# Antibody Fv design against an SMI1/KNR4 family protein

The target was an SMI1/KNR4 family protein from Bacillota, and the sequence used may be a single domain of it. The site was a mostly helical surface, with small contributions from a strand and the two ends of the chain.

Target sequence: MTYTEYLSKIKDSNINLERLNIVIGRKTNVPYSKGCYQENDIWYFYDVNERQDLVITKTGTEDEIFGYLYLITRALLKQYRS

Starting antibody Fv: VH: QVQLQESGPGLVKPSETLSLTCTVSGFLSSSDEWHWVRQAPGKGLEWLGVIASSGSSDYNTPFTSRLTISVDTSKNQFSLKLSSVTAADTAVYYCARETEDQDIHWGQGTLVTVSS VL: EIVLTQSPDFQSVTPKEKVTITCRASQSVGRNLHWYQQKPDQSPKLLIKHANQLQSGIPSRFSGSGSGTDFTLTINSLEAEDAATYYCQQDWDLRDTFGQGTKLEIK

Folding the sequences together gives this model.
Amino acid sequence: MTYTEYLSKIKDSNINLERLNIVIGRKTNVPYSKGCYQENDIWYFYDVNERQDLVITKTGTEDEIFGYLYLITRALLKQYRS
Amino acid sequence: QVQLQESGPGLVKPSETLSLTCTVSGFLSSSDEWHWVRQAPGKGLEWLGVIASSGSSDYNTPFTSRLTISVDTSKNQFSLKLSSVTAADTAVYYCARETEDQDIHWGQGTLVTVSS
Amino acid sequence: EIVLTQSPDFQSVTPKEKVTITCRASQSVGRNLHWYQQKPDQSPKLLIKHANQLQSGIPSRFSGSGSGTDFTLTINSLEAEDAATYYCQQDWDLRDTFGQGTKLEIK
């Protein structure tokens, strides 16, 4: 899944990434955030813990990281459904 | 209507690789998630992992070194490979489809016996 | 890993009695707790999703309650066909887990 495909799926499903604490294209130290960024043509997926440590948990290509981010997005959406 | 059918060899020798395929009939959505779950004889259900149609997956912690789940969208197939099997891997293996609305559909299950 | 602990492991029950099965999570799962019924040689059958949402085609004698860490499945008037093994399952995080199961038998 490319970055553009991910954004299209998020828009089509009316998903609010900010409400899910998902950050794309940059690092953050906001606790409990999940995100990804690109450096030197490599994509990184990270979690931010309650101590504000940014922990890289997966690395790969654009397709690999946005595919994983979508899987995570679906899991987080389950947490908000009643 | 979506139907799921597990297939593969019913007998696998110790130390070899267990390989199963889940064939999906009917409509395949890009939003669906596909699970593998197993049940040893007389035991409870054990979740193995999940894969999305994109090919992205995650596994139950004990299986991260031995388990590979893959998808072939052109064949409507999801595959499970479990390496270095022992008698403890003898179980009924289920595939299951989870929809975007969190409805779940189970296959019938297939027994795999690990024995010499 | 989120561990789900069911109680009891086994119960022998008289028809028409009320049955209560509990599921305790090692950490909060919100309302992302689901109940399955499994009869011998059959696939698991979803009874209740999201703690209390009874699935279509499931008899109204089944109900669920709870949130966070403590959950209950109730069968208000047990019928002979309810003899089965019952599992709770969580999907709060990406990695699902099941409880160890509760086997119900008819006296």

Every structure and outcome described here came from computation, and none from experiment. A script chose the replacements, and each round was built on and compared with the current lead, the best design up to that point. Residues are numbered sequentially along each chain, without an antibody numbering scheme.

## The CDR3 loops and CDR-H2

Round 1 combined heavy-chain p.Gln102Glu / light-chain p.Leu94Trp, and the modelled interaction got weaker. The replacements added a negative charge to CDR-H3 and a bulky ring system to CDR-L3. Neither the starting Fv nor this variant could be placed reliably on the target, so contacts offered no explanation.

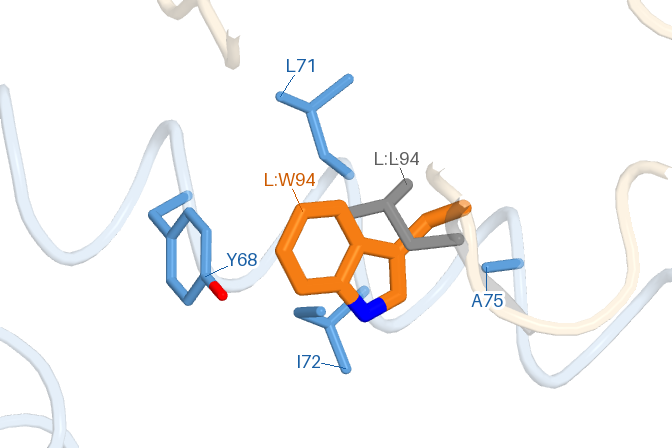
Light-chain p.Leu94Trp is shown with the old side chain in gray, the new one in orange, and target Tyr68, Leu71, Ile72 and Ala75 in blue. Only one of the repeated predictions is pictured each time, with dashes for its possible hydrogen bonds; the text follows the consensus of the predictions, so the two can differ.

In round 2, heavy-chain p.Ala52Asn made the modelled interaction much stronger, and the variant became the current lead. The Fv now had a well-defined position, with the new CDR-H2 asparagine hydrogen-bonded to the backbone of target Gly67. Glycine leaves its backbone relatively exposed, and an amide side chain probably exploited this as alanine's methyl group could not.

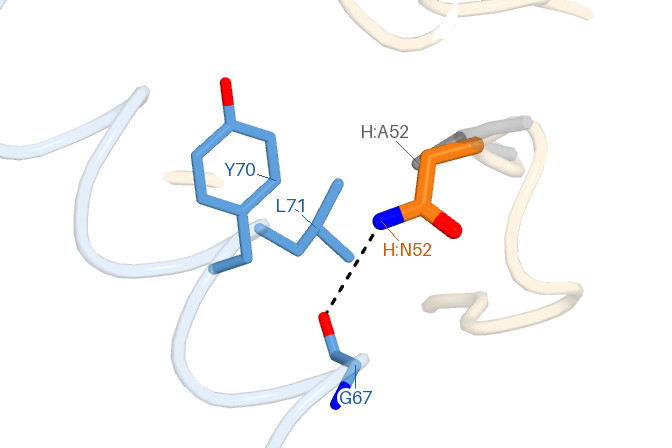
Heavy-chain p.Ala52Asn is shown with target Gly67, Tyr70 and Leu71.

## Around target Arg74 and Lys78

With heavy-chain p.Glu100Gln / light-chain p.Asp91Trp in round 3, the modelled interaction became much weaker. Heavy-chain Glu100 in CDR-H3 had rested against target Arg74, and light-chain Asp91 in CDR-L3 had formed a salt bridge with target Lys78. Their successors only grazed those residues. Removing two acids opposite two basic side chains was a likely cause, though the share of each was unknown.

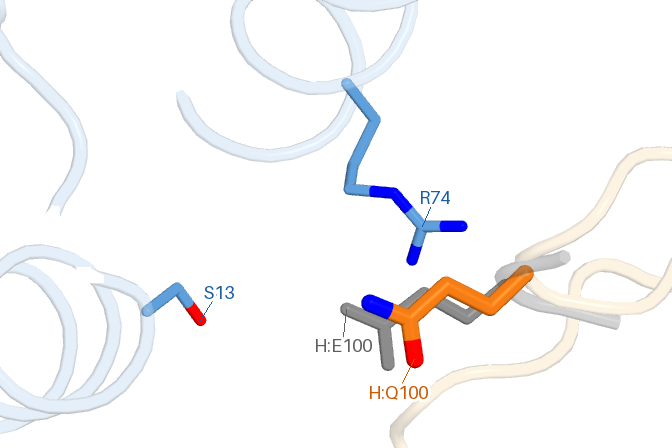
Heavy-chain p.Glu100Gln appears with target Ser13 and Arg74.

Round 4 tried heavy-chain p.Ser31Ile / heavy-chain p.Glu100Tyr, which weakened the modelled interaction. In CDR-H1, position 31 exchanged a backbone hydrogen bond to target Arg74 for packing against target Tyr70. The new tyrosine made a backbone hydrogen bond to that arginine, where the glutamate had packed, and heavy-chain Glu33 gained a salt bridge to it. The new contacts apparently did not make up for the old arrangement.

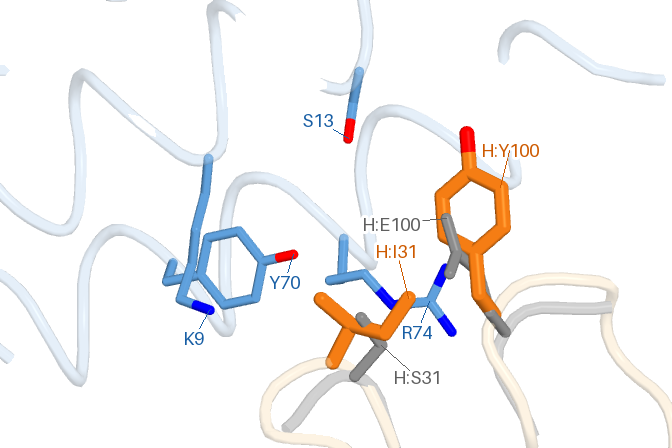
Heavy-chain p.Ser31Ile / heavy-chain p.Glu100Tyr are drawn with target Lys9, Ser13, Tyr70 and Arg74.

## Target Gly67, Leu71 and the basic patch

Heavy-chain p.Asn52Thr / light-chain p.Leu94Trp, in round 5, left the modelled interaction far weaker. In the current lead, the asparagine bonded to the backbone of target Gly67 and the leucine lay against target Leu71; the variant had no dependable placement. Threonine may have been too short for the hydrogen bond, or tryptophan too large for the leucine's space, or both.

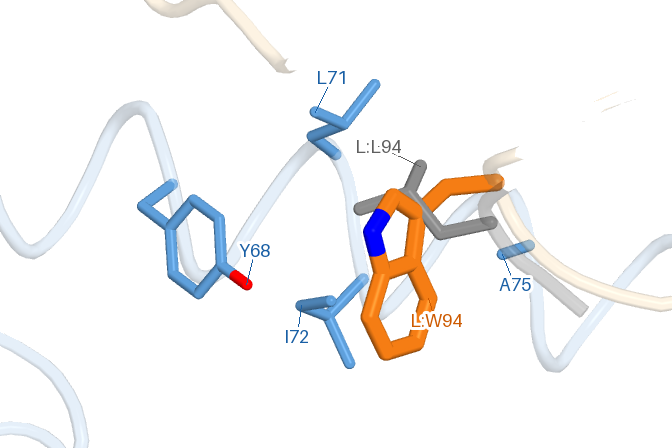
Light-chain p.Leu94Trp is shown with target Tyr68, Leu71, Ile72 and Ala75.

Round 6 introduced heavy-chain p.Gln102Leu / light-chain p.Asn32Asp, and the modelled interaction weakened sharply. Heavy-chain Gln102 had packed against target Lys78 and hydrogen-bonded to target Arg81, while light-chain Asn32 in CDR-L1 had bonded to the lysine's backbone. Afterwards the position of the Fv was uncertain. Neither new side chain normally donates a hydrogen bond, so the loss of the amides may have mattered.

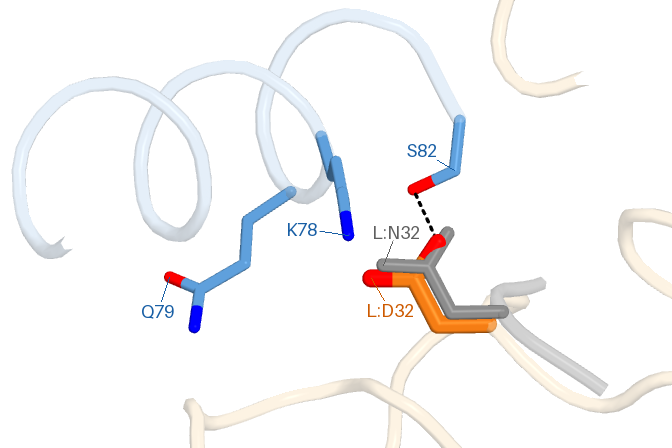
Light-chain p.Asn32Asp appears with target Lys78, Gln79 and Ser82.

The single replacement of round 7, heavy-chain p.Glu33Asp, gave a weaker modelled interaction. This CDR-H1 glutamate had only brushed target Leu71, Arg74 and Lys78. The shorter aspartate formed a salt bridge with target Arg74, but heavy-chain Glu100 stopped packing against that residue. The new ion pair may have drawn the arginine away from a more useful contact.

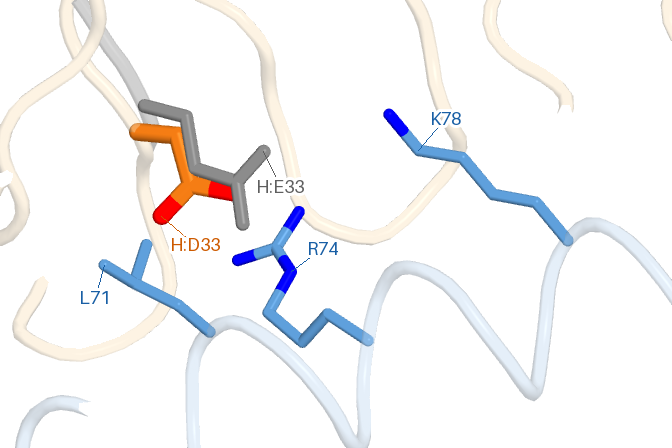
Heavy-chain p.Glu33Asp is drawn with target Leu71, Arg74 and Lys78.

After heavy-chain p.Glu98Leu / light-chain p.Asp91Gly in round 8, the modelled interaction was weaker. Both acids had formed salt bridges with target Lys78. The leucine in CDR-H3 found no lasting contact, and the glycine made only a backbone hydrogen bond to the lysine. At target Arg74, heavy-chain Glu100 gained a salt bridge while heavy-chain Ser31 lost its backbone hydrogen bond. Depriving the lysine of both charge partners was probably the main cost.

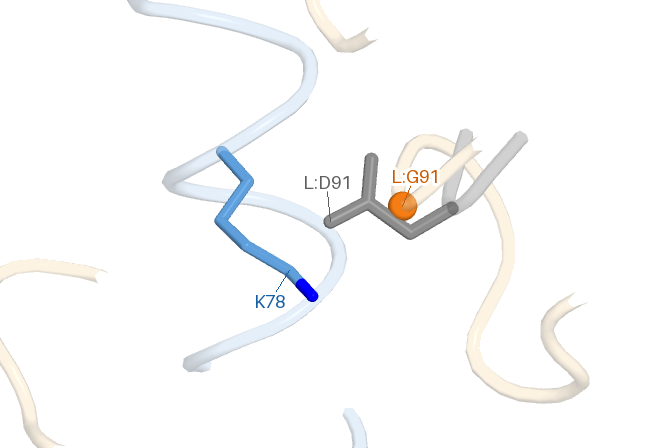
Light-chain p.Asp91Gly is shown with target Lys78.

Round 9 paired heavy-chain p.Glu33Leu / heavy-chain p.Ser54Thr, and the modelled interaction got weaker. Both positions had made only marginal contact before. Now the leucine leaned on target Arg74, and the threonine in CDR-H2 on target Met1. The added packing did not explain the decline.

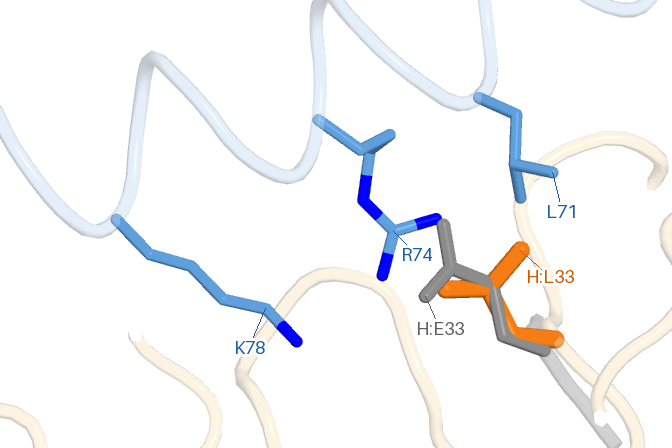
Heavy-chain p.Glu33Leu appears with target Leu71, Arg74 and Lys78.

Heavy-chain p.Ser31Tyr / heavy-chain p.Glu98Tyr, in round 10, left the modelled interaction about unchanged. The backbone hydrogen bond from position 31 to target Arg74 and the salt bridge from position 98 to target Lys78 were gone. The Fv sat differently, with heavy-chain Tyr31 against target Tyr68, Ile72 and Ala75, and heavy-chain Tyr98 just reaching target Arg74. Hydrophobic packing in the new pose may have offset the lost polar contacts. The round 2 design remained the current lead.

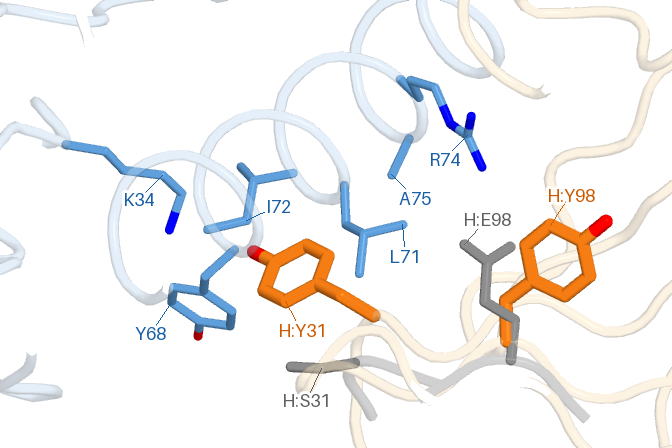
Heavy-chain p.Ser31Tyr / heavy-chain p.Glu98Tyr are shown with target Tyr68, Ile72, Arg74 and Ala75, with the old binder laid onto the new pose.

## CDR-H1, CDR-H2 and their neighbours

In round 11, heavy-chain p.Ser57Leu weakened the modelled interaction. Serine and leucine alike made only glancing contact with target Tyr68 and Leu71, but heavy-chain Asn52 lost its hydrogen bond to target Gly67. The larger side chain may have shifted CDR-H2 while adding no useful packing of its own.

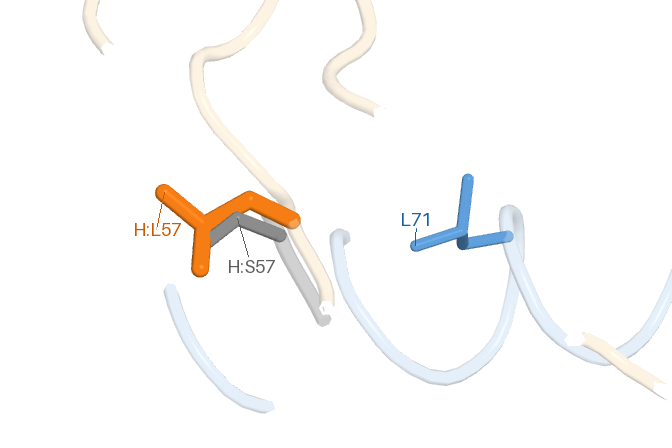
Heavy-chain p.Ser57Leu is drawn with target Leu71.

Round 12 brought heavy-chain p.Ser30Tyr / light-chain p.Leu94Val and a weaker modelled interaction. The serine's hydrogen bond to target Lys9 gave way to tyrosine packing against target Met1 and Lys9. The valine contacted target Leu71, Ile72 and Ala75, whereas the leucine had packed against only the first. The lost hydrogen bond may have outweighed the wider packing, but neither replacement was tested alone.

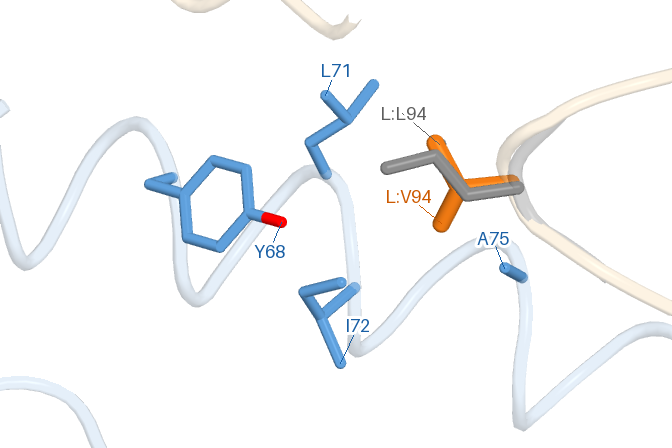
Light-chain p.Leu94Val is shown with target Tyr68, Leu71, Ile72 and Ala75.

With heavy-chain p.Glu33Gln / heavy-chain p.Asp58Glu in round 13, the modelled interaction grew stronger, and both replacements entered the current lead. The neutral glutamine packed against target Arg74, which the glutamate had only brushed. Position 58 in CDR-H2 stayed peripheral, skimming target Tyr68 as well as Leu71, and light-chain Leu94 extended its packing to target Ile72. The Fv may have settled more closely onto the helix, though the credit could not be divided.

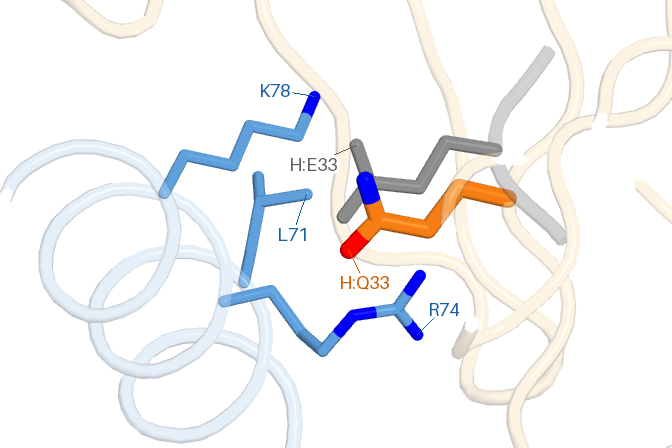
Heavy-chain p.Glu33Gln appears with target Leu71, Arg74 and Lys78.

Heavy-chain p.Ser31Gln followed in round 14, and the modelled interaction became weaker. In the current lead, this serine made a hydrogen bond to target Lys9 and a backbone hydrogen bond to target Arg74. Glutamine kept only the latter. Heavy-chain Glu100 also lost its hydrogen bond to target Ser13 and its packing against target Arg74, suggesting that the longer side chain fitted poorly in this pose.

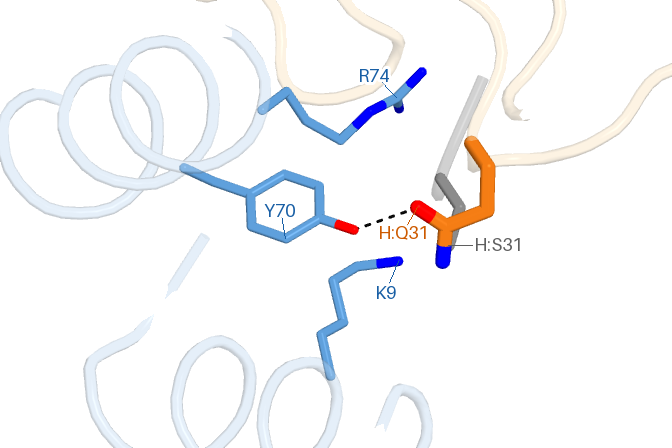
Heavy-chain p.Ser31Gln is drawn with target Lys9, Tyr70 and Arg74.

Round 15 tried heavy-chain p.Ser56Gly / heavy-chain p.Ser57Ala, which strengthened the modelled interaction; both were carried forward. Heavy-chain Ser56 had packed against target Gly67 and hydrogen-bonded to the backbone of target Gly67 and Tyr68. The glycine made only light contact, and position 57 remained marginal. Heavy-chain Val50 now packed against target Leu71, although heavy-chain Gln33 lost its packing against target Arg74, and heavy-chain Glu100 its bond to target Ser13. The smaller residues may have let CDR-H2 sit better on the hydrophobic surface, but the contacts explained the gain only in part.

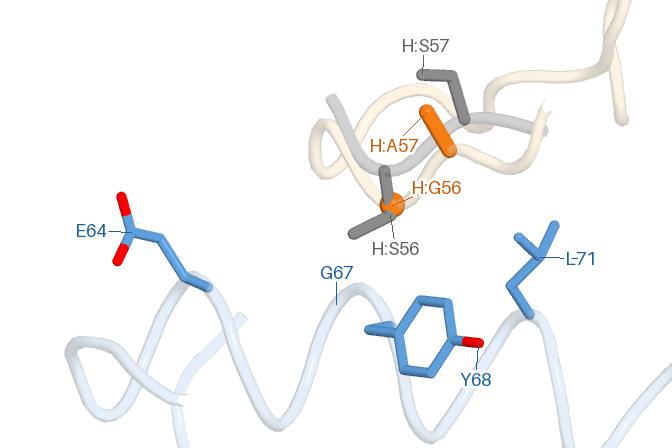
Heavy-chain p.Ser56Gly / heavy-chain p.Ser57Ala are shown with target Glu64, Gly67, Tyr68 and Leu71.

## CDR-L3 and the edges of the site

In round 16, light-chain p.Leu94Phe made the modelled interaction much weaker. Leucine had covered target Leu71, Ile72 and Ala75. Phenylalanine kept the last two and reached target Lys34 and Leu76, but no longer packed against target Leu71. The rigid ring probably matched this patch less well than the branched aliphatic side chain, despite its wider reach.

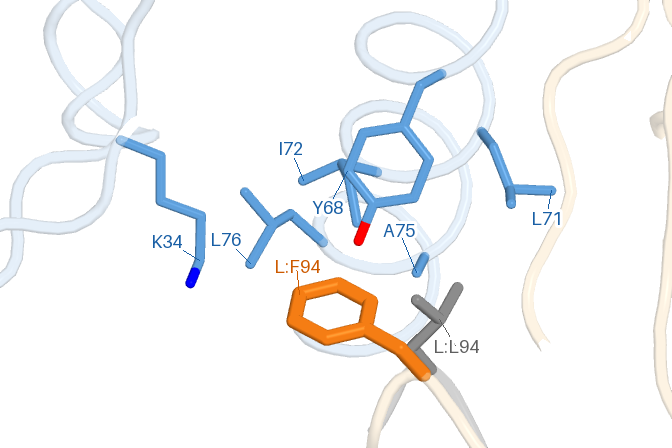
Light-chain p.Leu94Phe appears with target Lys34, Leu71, Ile72, Ala75 and Leu76.

Round 17 combined heavy-chain p.Ser30Gln / light-chain p.Trp92Lys, and the modelled interaction got weaker. The glutamine lay against target Lys9 without the serine's hydrogen bond. The tryptophan had packed against target Gln79 and made a backbone hydrogen bond to it, whereas the new lysine scarcely reached target Ala75 and Gln79. A new hydrogen bond from light-chain Asp93 to target Gln79 apparently did not compensate.

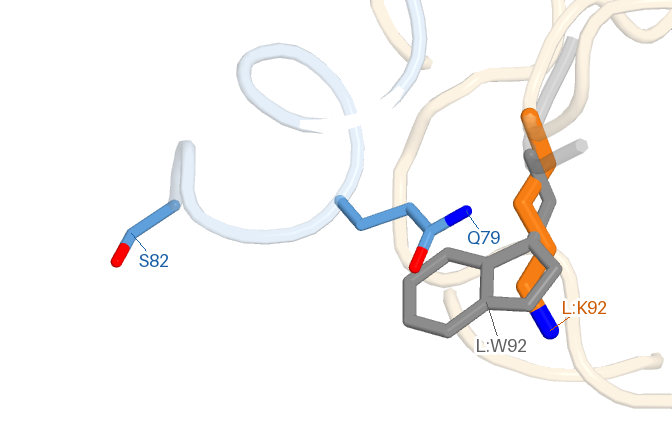
Light-chain p.Trp92Lys is drawn with target Gln79 and Ser82.

## The whole interface

The best design was the one from round 15, with a confidently predicted interface and a much stronger modelled interaction than the starting Fv. It carried the heavy-chain replacements p.Glu33Gln / p.Ala52Asn / p.Ser56Gly / p.Ser57Ala / p.Asp58Glu, and its light chain was unchanged.

Final design: VH: QVQLQESGPGLVKPSETLSLTCTVSGFLSSSDQWHWVRQAPGKGLEWLGVINSSGGAEYNTPFTSRLTISVDTSKNQFSLKLSSVTAADTAVYYCARETEDQDIHWGQGTLVTVSS VL: EIVLTQSPDFQSVTPKEKVTITCRASQSVGRNLHWYQQKPDQSPKLLIKHANQLQSGIPSRFSGSGSGTDFTLTINSLEAEDAATYYCQQDWDLRDTFGQGTKLEIK

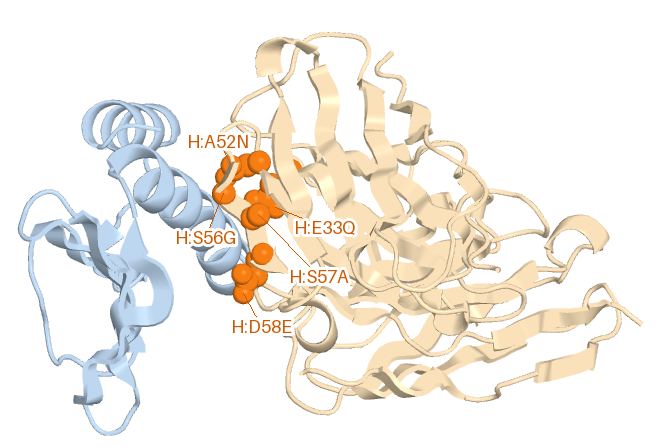
The final complex is shown with the target in pale blue, the binder in pale orange, and the side chains that differ from the start as orange spheres.

The predictions favored a binder that followed the target helix from Gly67 to Gln79. At one end they favored asparagine at heavy-chain position 52, bonded to the backbone of target Gly67, which was the clearest single gain. Next to it, the hydrophobic patch of target Leu71, Ile72 and Ala75 suited aliphatic side chains, supplied by light-chain Leu94 and heavy-chain Val50. Heavy-chain Gly56 with Ala57, and heavy-chain Gln33 with Glu58, were also favored, though tested only as pairs.

Further along, the favored design met target Lys78 with acids at heavy-chain position 98 and light-chain position 91, flanked by the amides of heavy-chain Gln102 and light-chain Asn32. Heavy-chain Glu100 lay against target Arg74, and light-chain Trp92 against target Gln79. Small hydroxyl side chains at heavy-chain positions 30 and 31 hydrogen-bonded to target Lys9. Most of these preferences rested on paired replacements and were less certain individually.

The predictions disfavored an aromatic ring at light-chain position 94, leucine at heavy-chain position 57, aspartate at heavy-chain position 33, and removal of both acids around target Lys78. An extra salt bridge or wider packing often failed to strengthen the modelled interaction when an established contact was lost along the way.